Designing a minibinder against an archaeal sterol carrier protein

This site on an archaeal sterol carrier protein poses a mixed chemical problem: greasy leucines and isoleucines lie among positively charged arginines, beside loops bearing both acids and bases. A binder must fit a surface where some groups avoid water and others need water or a polar partner.

The target sequence is: MVNFPSDEWIHIFKEELNKNKTYEDVAKDWEGDFLFVITPDEGLKDEVVFYIDLWHGKCRDAYLVKGEKQAKFVFKGPFSNWKKVILKELDPIRGLIRGLFTVDGDSRVILDQAKAAQELVNTASTIPVVF

The starting binder, 73 residues with two helices, is: SKKKREFSKEEEEENQEIFNEAQKEFMEYMRERWRKRGGGKNPDPFADYTKEEDDEAFELFLEFYEEKRRERA

This is the structural model for those sequences.
């Protein structure tokens, strides 16, 4: 069991994502890196930011950001909504259109990525976590 | 591949504005539809949706998005 969110979690996520053959197939044409911003609420005292470099069906790098970092996309929302995504209670694309997450970057491009987003969540949900 | 289209920074900003407008109008429509169907003050009008209803709502959002895109053309 690992804490979510944590540095250990994002490194395990990278390893598991690179083993996911379905993700590799559905995301084979994707080029773009992300900041995943987990904002505080009752379950989280301090903001946590992950950097994740997604490229042609692989995760090339993933780590917890401690300073300034830029990425092509910034996907942001409160911890409680991220928890629902990890538990497969909220689809991240559905959350985006409902205003439960925000994205900086070309949101039109994100809307085309439902299958890739599903496999990111499928991978995340396989990691035993403590919230 | 067919997914290699890139947008300029200005186009990306416009796409985000279109998305935000469509999302606001979509949510207003969905909340009003929920009330007309006898729904309470549930803060999430999607709470009782089946997967099929969720998929239909997503397709409806895309119609709001395309309408807003055409208005800016």
């Amino acid at each position: 069991m690992v804490n979510f969110p944590s540095d250990e979690w994002i490194h395990i996520f990278k390893e598991e994502l690179n083993k996911n053959k379905t993700y590799e197939d559905v995301a084979k044409d994707w080029e773009g890196d992300f900041l995943f911003v987990i904002t505080p609420d009752e379950g989280l005292k301090d903001e946590v930011v992950f950097y994740i470099d997604l490229w042609h069906g692989k995760c090339r790098d993933a780590y917890l950001v401690k300073g300034e970092k830029q990425a092509k996309f910034v996907f942001k929302g409160p911890f409680s909504n991220w928890k629902k995504v990890i538990l497969k209670e909220l689809d991240p694309i559905r959350g985006l259109i409902r205003g439960l997450f925000t994205v900086d970057g070309d949101s039109r491009v994100i809307l085309d990525q439902a299958k890739a987003a599903q496999e990111l969540v499928n991978t995340a949900s396989t990691i035993p976590v403590v919230f | 591949s067919k997914k290699k289209r890139e947008f300029s920074k200005e186009e990306e900003e416009e796409n985000q504005e279109i998305f935000n407008e469509a999302q606001k109008e979509f949510m207003e429509y969905m909340r009003e539809r929920w009330r007309k169907r006898g729904g309470g003050k549930n803060p999430d009008p999607f709470a009782d949706y089946t997967k099929e209803e969720d998929d239909e709502a997503f397709e409806l959002f895309l119609e709001f998005y395309e309408e807003k895109r055409r208005e800016r053309a």

All structures here, and every gain, loss or tie, are computational estimates rather than measurements. Mutations always refer to the binder, and each mutant is built on and compared with the running best.

Problem: Is Arg5Gly predicted to improve or worsen binding?

Solution: Neither; it looks neutral. Neither residue makes lasting contact with the target from this spot in the binder's opening loop. The starting design stays.

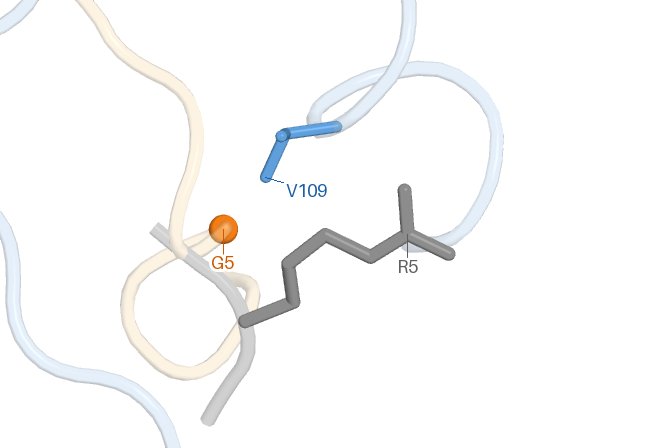
Arg5Gly is shown with target Val109, the old side chain in gray, the new in orange and the target in blue. The close-ups each come from a single predicted structure, whose polar contacts are dashed; the text goes by what most predictions agree on, which may be fewer bonds.

Problem: True or false: Phe19His+Phe58Gln would outperform the running best in predicted binding.

Solution: False, it would underperform. Phe19 in helix 1 rests against target Leu96, Ile97, Ser107 and Leu111, and Phe58 in helix 2 against target Ile93 and Arg94. The mutant cannot be placed reliably, perhaps because polar replacements cover this greasy patch poorly.

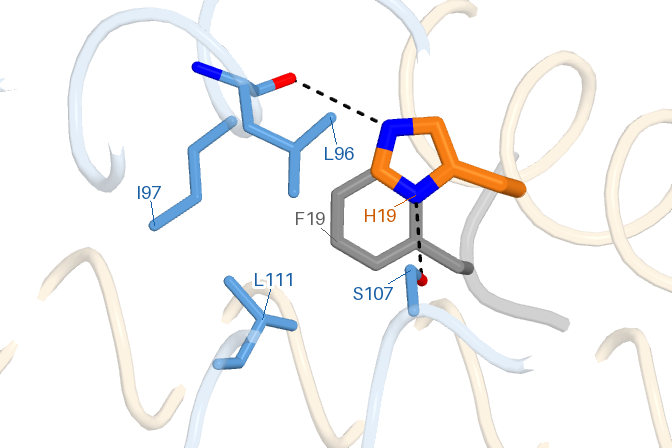
Phe19His is shown with target Leu96, Ile97, Ser107 and Leu111.

Problem: What is the expected effect of Phe7Tyr on binding?

Solution: Essentially none is expected. Either ring lies against target Asp106 and Val109, so the hydroxyl seems to add little. The binder's loop keeps Phe7.

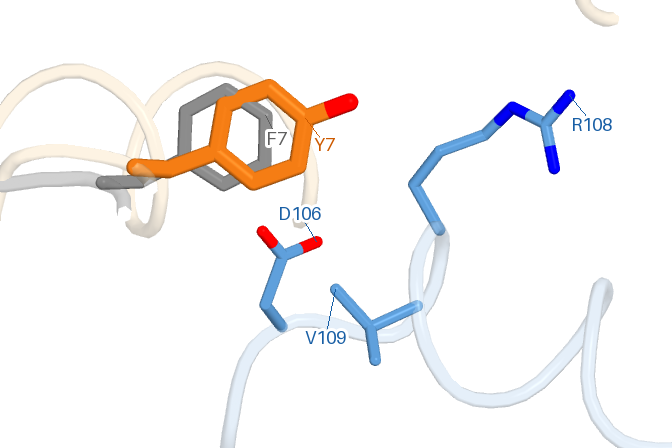
Phe7Tyr appears with target Asp106, Arg108 and Val109.

Problem: Does Gln23Pro+Phe58Glu improve or worsen modelled binding?

Solution: It worsens it greatly, leaving no dependable pose. Binder Gln23 originally hydrogen-bonds to the backbone of target Ile97. Proline cannot do that and may bend helix 1, while glutamate swaps a packing ring for a charge.

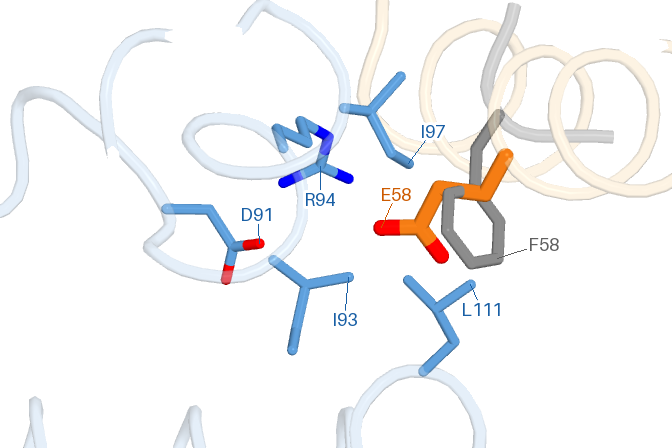
Phe58Glu is drawn with target Asp91, Ile93, Arg94 and Ile97.

Problem: True or false: Gln23Arg+Asp54Phe is predicted to bind better than the running best.

Solution: False, it would do worse, and its placement is uncertain. Phenylalanine cannot form the salt bridges from Asp54 in helix 2 to target Arg94 and Arg98, and arginine may fit poorly where glutamine meets the target backbone.

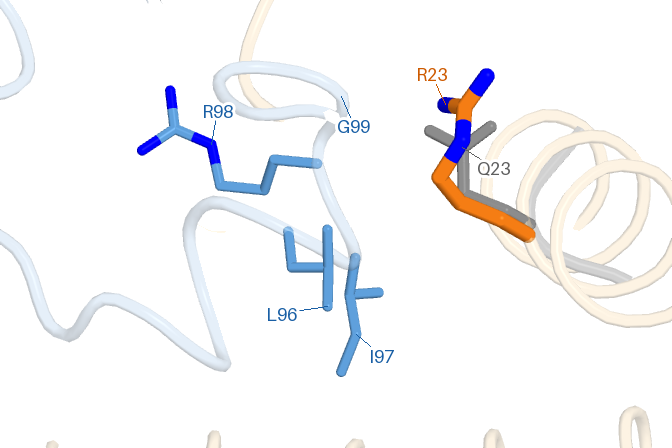
Gln23Arg is shown with target Leu96, Ile97, Arg98 and Gly99.

Problem: What effect is Lys4Asn+Phe58Tyr expected to have?

Solution: It is expected to enhance binding, and both mutations carry forward. Loop residue Lys4 has no stable partner, whereas Asn4 leans on target Trp30 and hydrogen-bonds to the backbone of target Glu31, whose side chain gains a salt bridge with binder Lys3. The ring at 58 keeps target Arg94 and trades Ile93 for Ile97. Either mutation could be responsible.

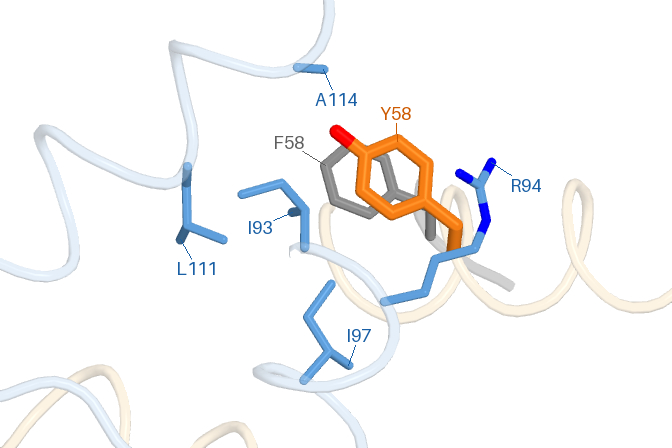
Phe58Tyr appears with target Ile93, Arg94, Ile97 and Leu111.

Problem: Is Asn4Tyr+Gln23Glu predicted to strengthen or weaken binding?

Solution: To weaken it sharply, with no trustworthy pose. Both original amides hydrogen-bond to target backbone, Asn4 at Glu31 and Gln23 now at Leu96 and Ile97. Tyrosine may be too bulky, and glutamate cannot donate such bonds.

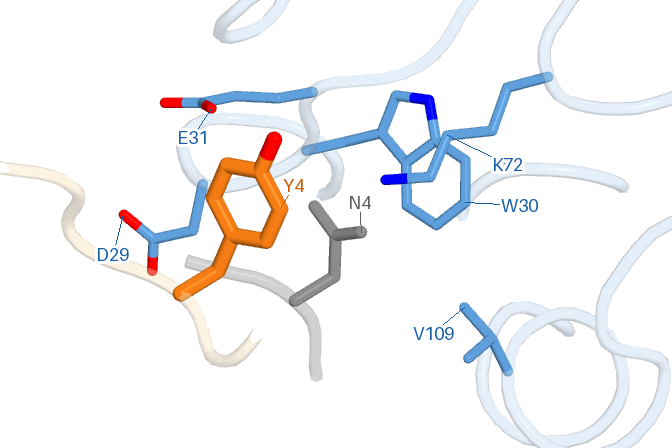
Asn4Tyr is laid onto the earlier design's pose, with target Asp29, Trp30 and Glu31.

Problem: True or false: Phe26His would beat the running best in computed binding.

Solution: True, and it becomes the running best. Phe26 in helix 1 presses on target Ile97, which histidine only grazes. An unfavorable approach between binder Glu6 and target Glu31 also disappears, but the contacts do not clearly explain the gain.

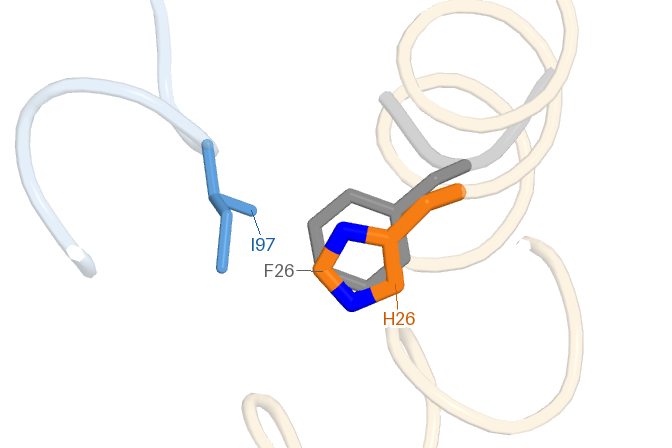
Phe26His is drawn with target Ile97.

Problem: How is Glu12His+Met27Glu expected to affect binding?

Solution: It should diminish it greatly. In helix 1, position 12 shifts from target Asp106 to Asp104, and position 27 loses its packing against target Arg98, despite the complementary charge. Binder Phe7 and Asn15 also lose contacts, suggesting a wider disturbance.

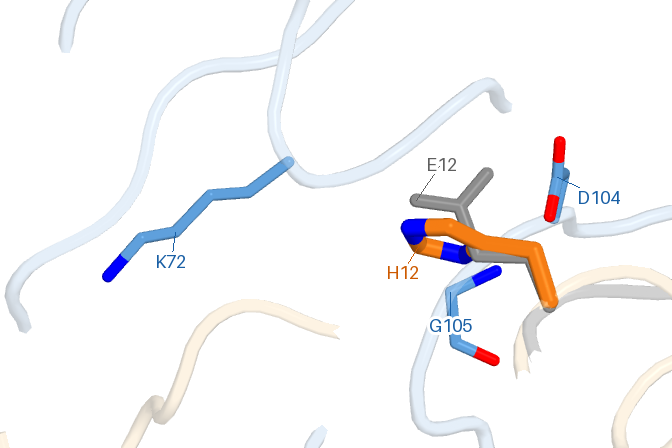
Glu12His appears with target Lys72, Asp104 and Gly105, the old binder laid onto the new pose.

Problem: Does Phe7Asn+Phe19Gln improve or worsen predicted binding?

Solution: It worsens it severely, and no reliable pose emerges. Binder Phe7 covers target Asp106, Arg108 and Val109, and binder Phe19 the greasy patch around target Ile97. Small polar amides probably cannot replace those broad rings.

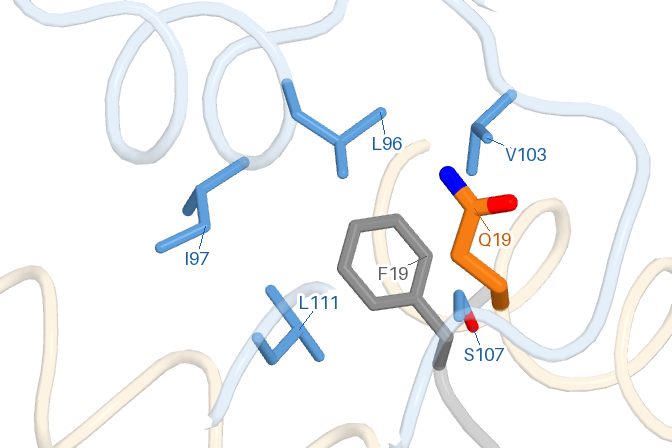
Phe19Gln is shown with target Leu96, Ile97, Ser107 and Leu111.

Problem: True or false: Phe7Leu+Phe46Val would outperform the running best in modelled binding.

Solution: False, it would fall far short. Of its target partners, position 7 keeps only Asp106, while loop position 46 leaves target Arg98 for Leu90. Binder Asn4 also loses its hold. Greasiness alone seems insufficient at one or both positions.

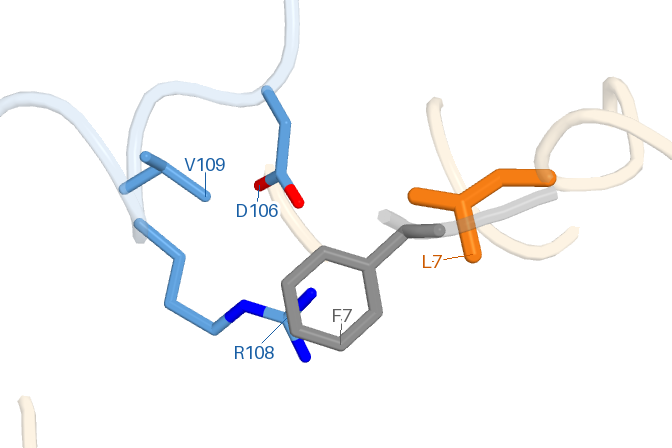
Phe7Leu is drawn with target Asp106, Arg108 and Val109.

Problem: What is the expected effect of Glu11Gln?

Solution: Binding is expected to stay about the same. Glu11 in helix 1 merely brushes target Asp106, and glutamine finds no lasting partner, so little seems at stake. The mutation is not kept.

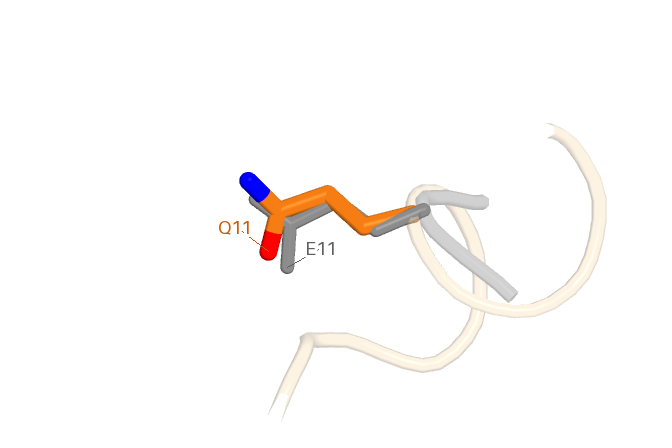
Glu11Gln is shown with no target residue close enough to draw.

Problem: Is Ser1Lys+Asn4Lys predicted to help or harm binding?

Solution: To harm it greatly. Neither lysine engages the target, so the loop loses its light touch on target Asp29 and its grip on Trp30 and Glu31. Binder Phe19 also slips off target Ile97.

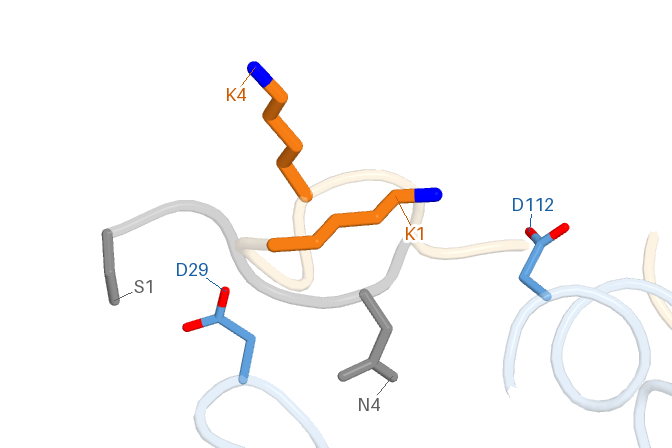
Ser1Lys+Asn4Lys appears with target Asp29 and Asp112, the old binder laid onto the new pose.

Problem: True or false: Asn4Leu+Met27Asp is predicted to outdo the running best.

Solution: False, it would do far worse. Leucine still meets target Trp30 but lacks the hydrogen bond to Glu31. Aspartate at 27, like glutamate, loses target Arg98, which may prefer methionine's flexible nonpolar chain alongside it.

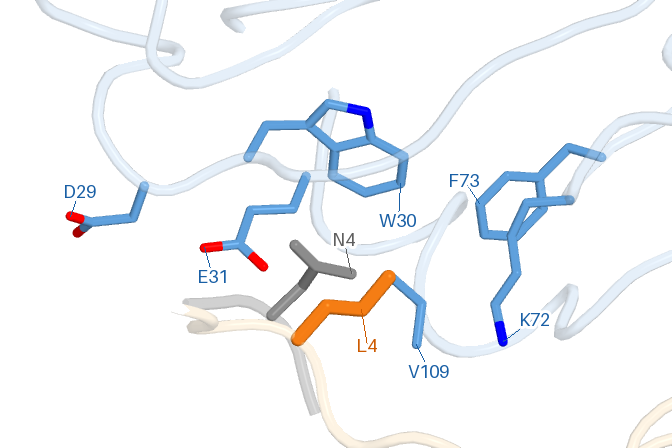
Asn4Leu is shown with target Trp30, Glu31, Lys72 and Phe73.

Problem: What is Phe7Tyr+Glu12Gln expected to do to binding?

Solution: It is expected to enhance it, and both mutations are kept. Binder Tyr7 leaves target Asp106, stays against Arg108 and Val109, and adds a hydrogen bond to Arg108. Binder Gln12 touches target Asp106 without glutamate's charge repulsion. The earlier tie for Phe7Tyr hints that Gln12 matters, but that comparison uses a different background.

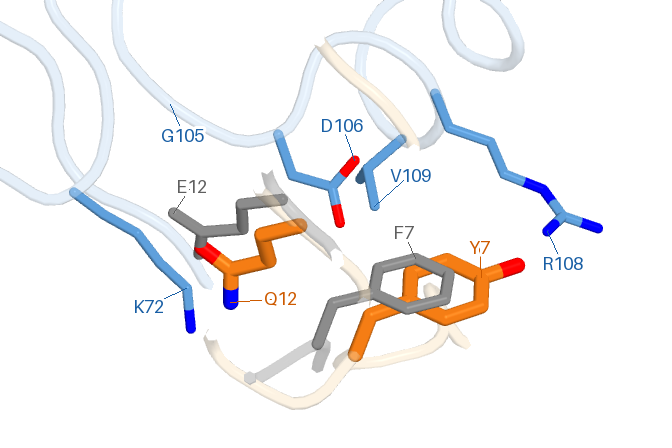
Phe7Tyr+Glu12Gln is drawn with target Asp106, Arg108 and Val109.

Problem: Does Ser1Gln+Arg5Gly improve or worsen computed binding?

Solution: It worsens it. Position 1 loses faint contacts with target Lys28 and Asp29. Glycine removes a positive charge near target Arg108 and only skims Lys72 and Val109. Extra loop flexibility might outweigh that relief here, although Arg5Gly is neutral in the starting design.

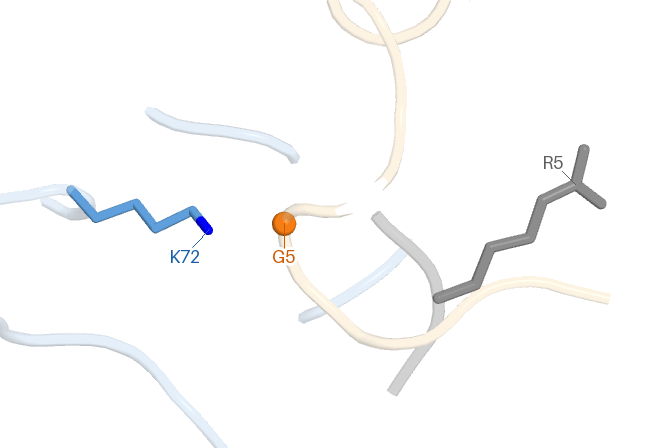
Arg5Gly appears with target Lys72, the old binder laid onto the new pose.

Problem: True or false: Arg5Gly+Glu14Met would surpass the running best in predicted binding.

Solution: False, it would underperform. Glycine scarcely reaches target Val109, and position 14 in helix 1 has no stable contact either way. Binder Arg69 gains packing against target Arg108, but binder Asn4 loses target Trp30, possibly reflecting a looser loop.

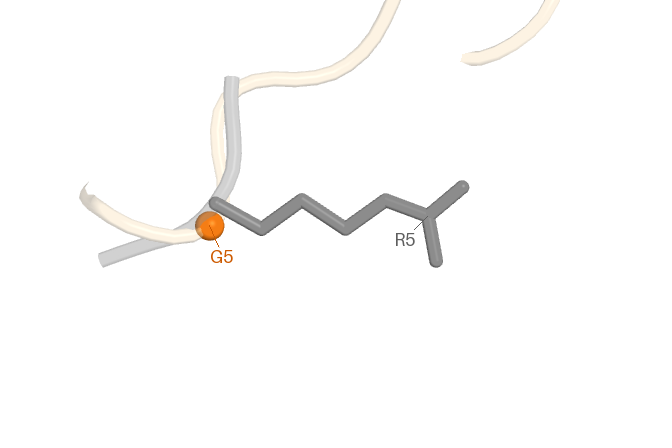
Arg5Gly is shown with no target residue near enough to draw.

The overall best carries Lys4Asn+Phe7Tyr+Glu12Gln+Phe26His+Phe58Tyr. It is predicted to bind far better than the start, with a confidently modelled interface. Its sequence is: SKKNREYSKEEQEENQEIFNEAQKEHMEYMRERWRKRGGGKNPDPFADYTKEEDDEAYELFLEFYEEKRRERA

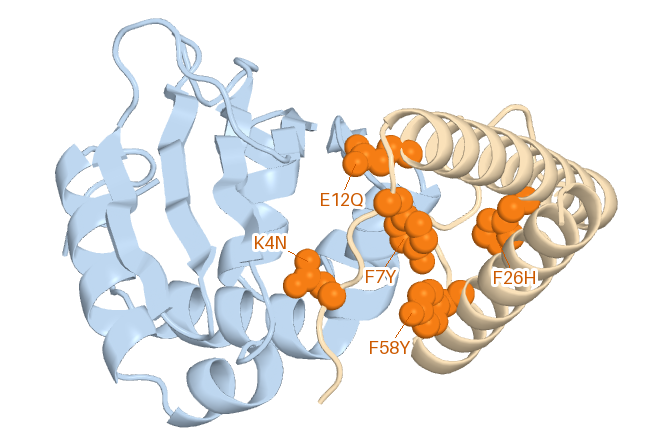
The final complex shows the target in pale blue, the binder in pale orange and the changed side chains as orange spheres.

The predictions favor an aromatic core, with binder Phe19, Tyr58, Phe61 and Tyr65 covering the patch around target Ile97 and Leu111. Around it they favor neutral amides: binder Asn4 and Gln23 bond to target backbone, while binder Gln12, Asn15 and Gln16 meet target Asp106 or Ser107. Histidine is preferred to phenylalanine at binder position 26, for unclear reasons.

In the models, the target's arginines take both packing and polar partners. Target Arg108 meets the ring of binder Tyr7 and hydrogen-bonds to that residue. Target Arg98 lies against binder Met27 and Phe46 and pairs with binder Asp44, and target Arg94 pairs with binder Asp54 and Asp55.

The predictions disfavor polar replacements for the binder's core rings, smaller side chains at 7 and 46, acids at 27, and loss of the amides at 4 and 23 or the acid at 54. These warnings all come from double mutants, so each position's share remains uncertain.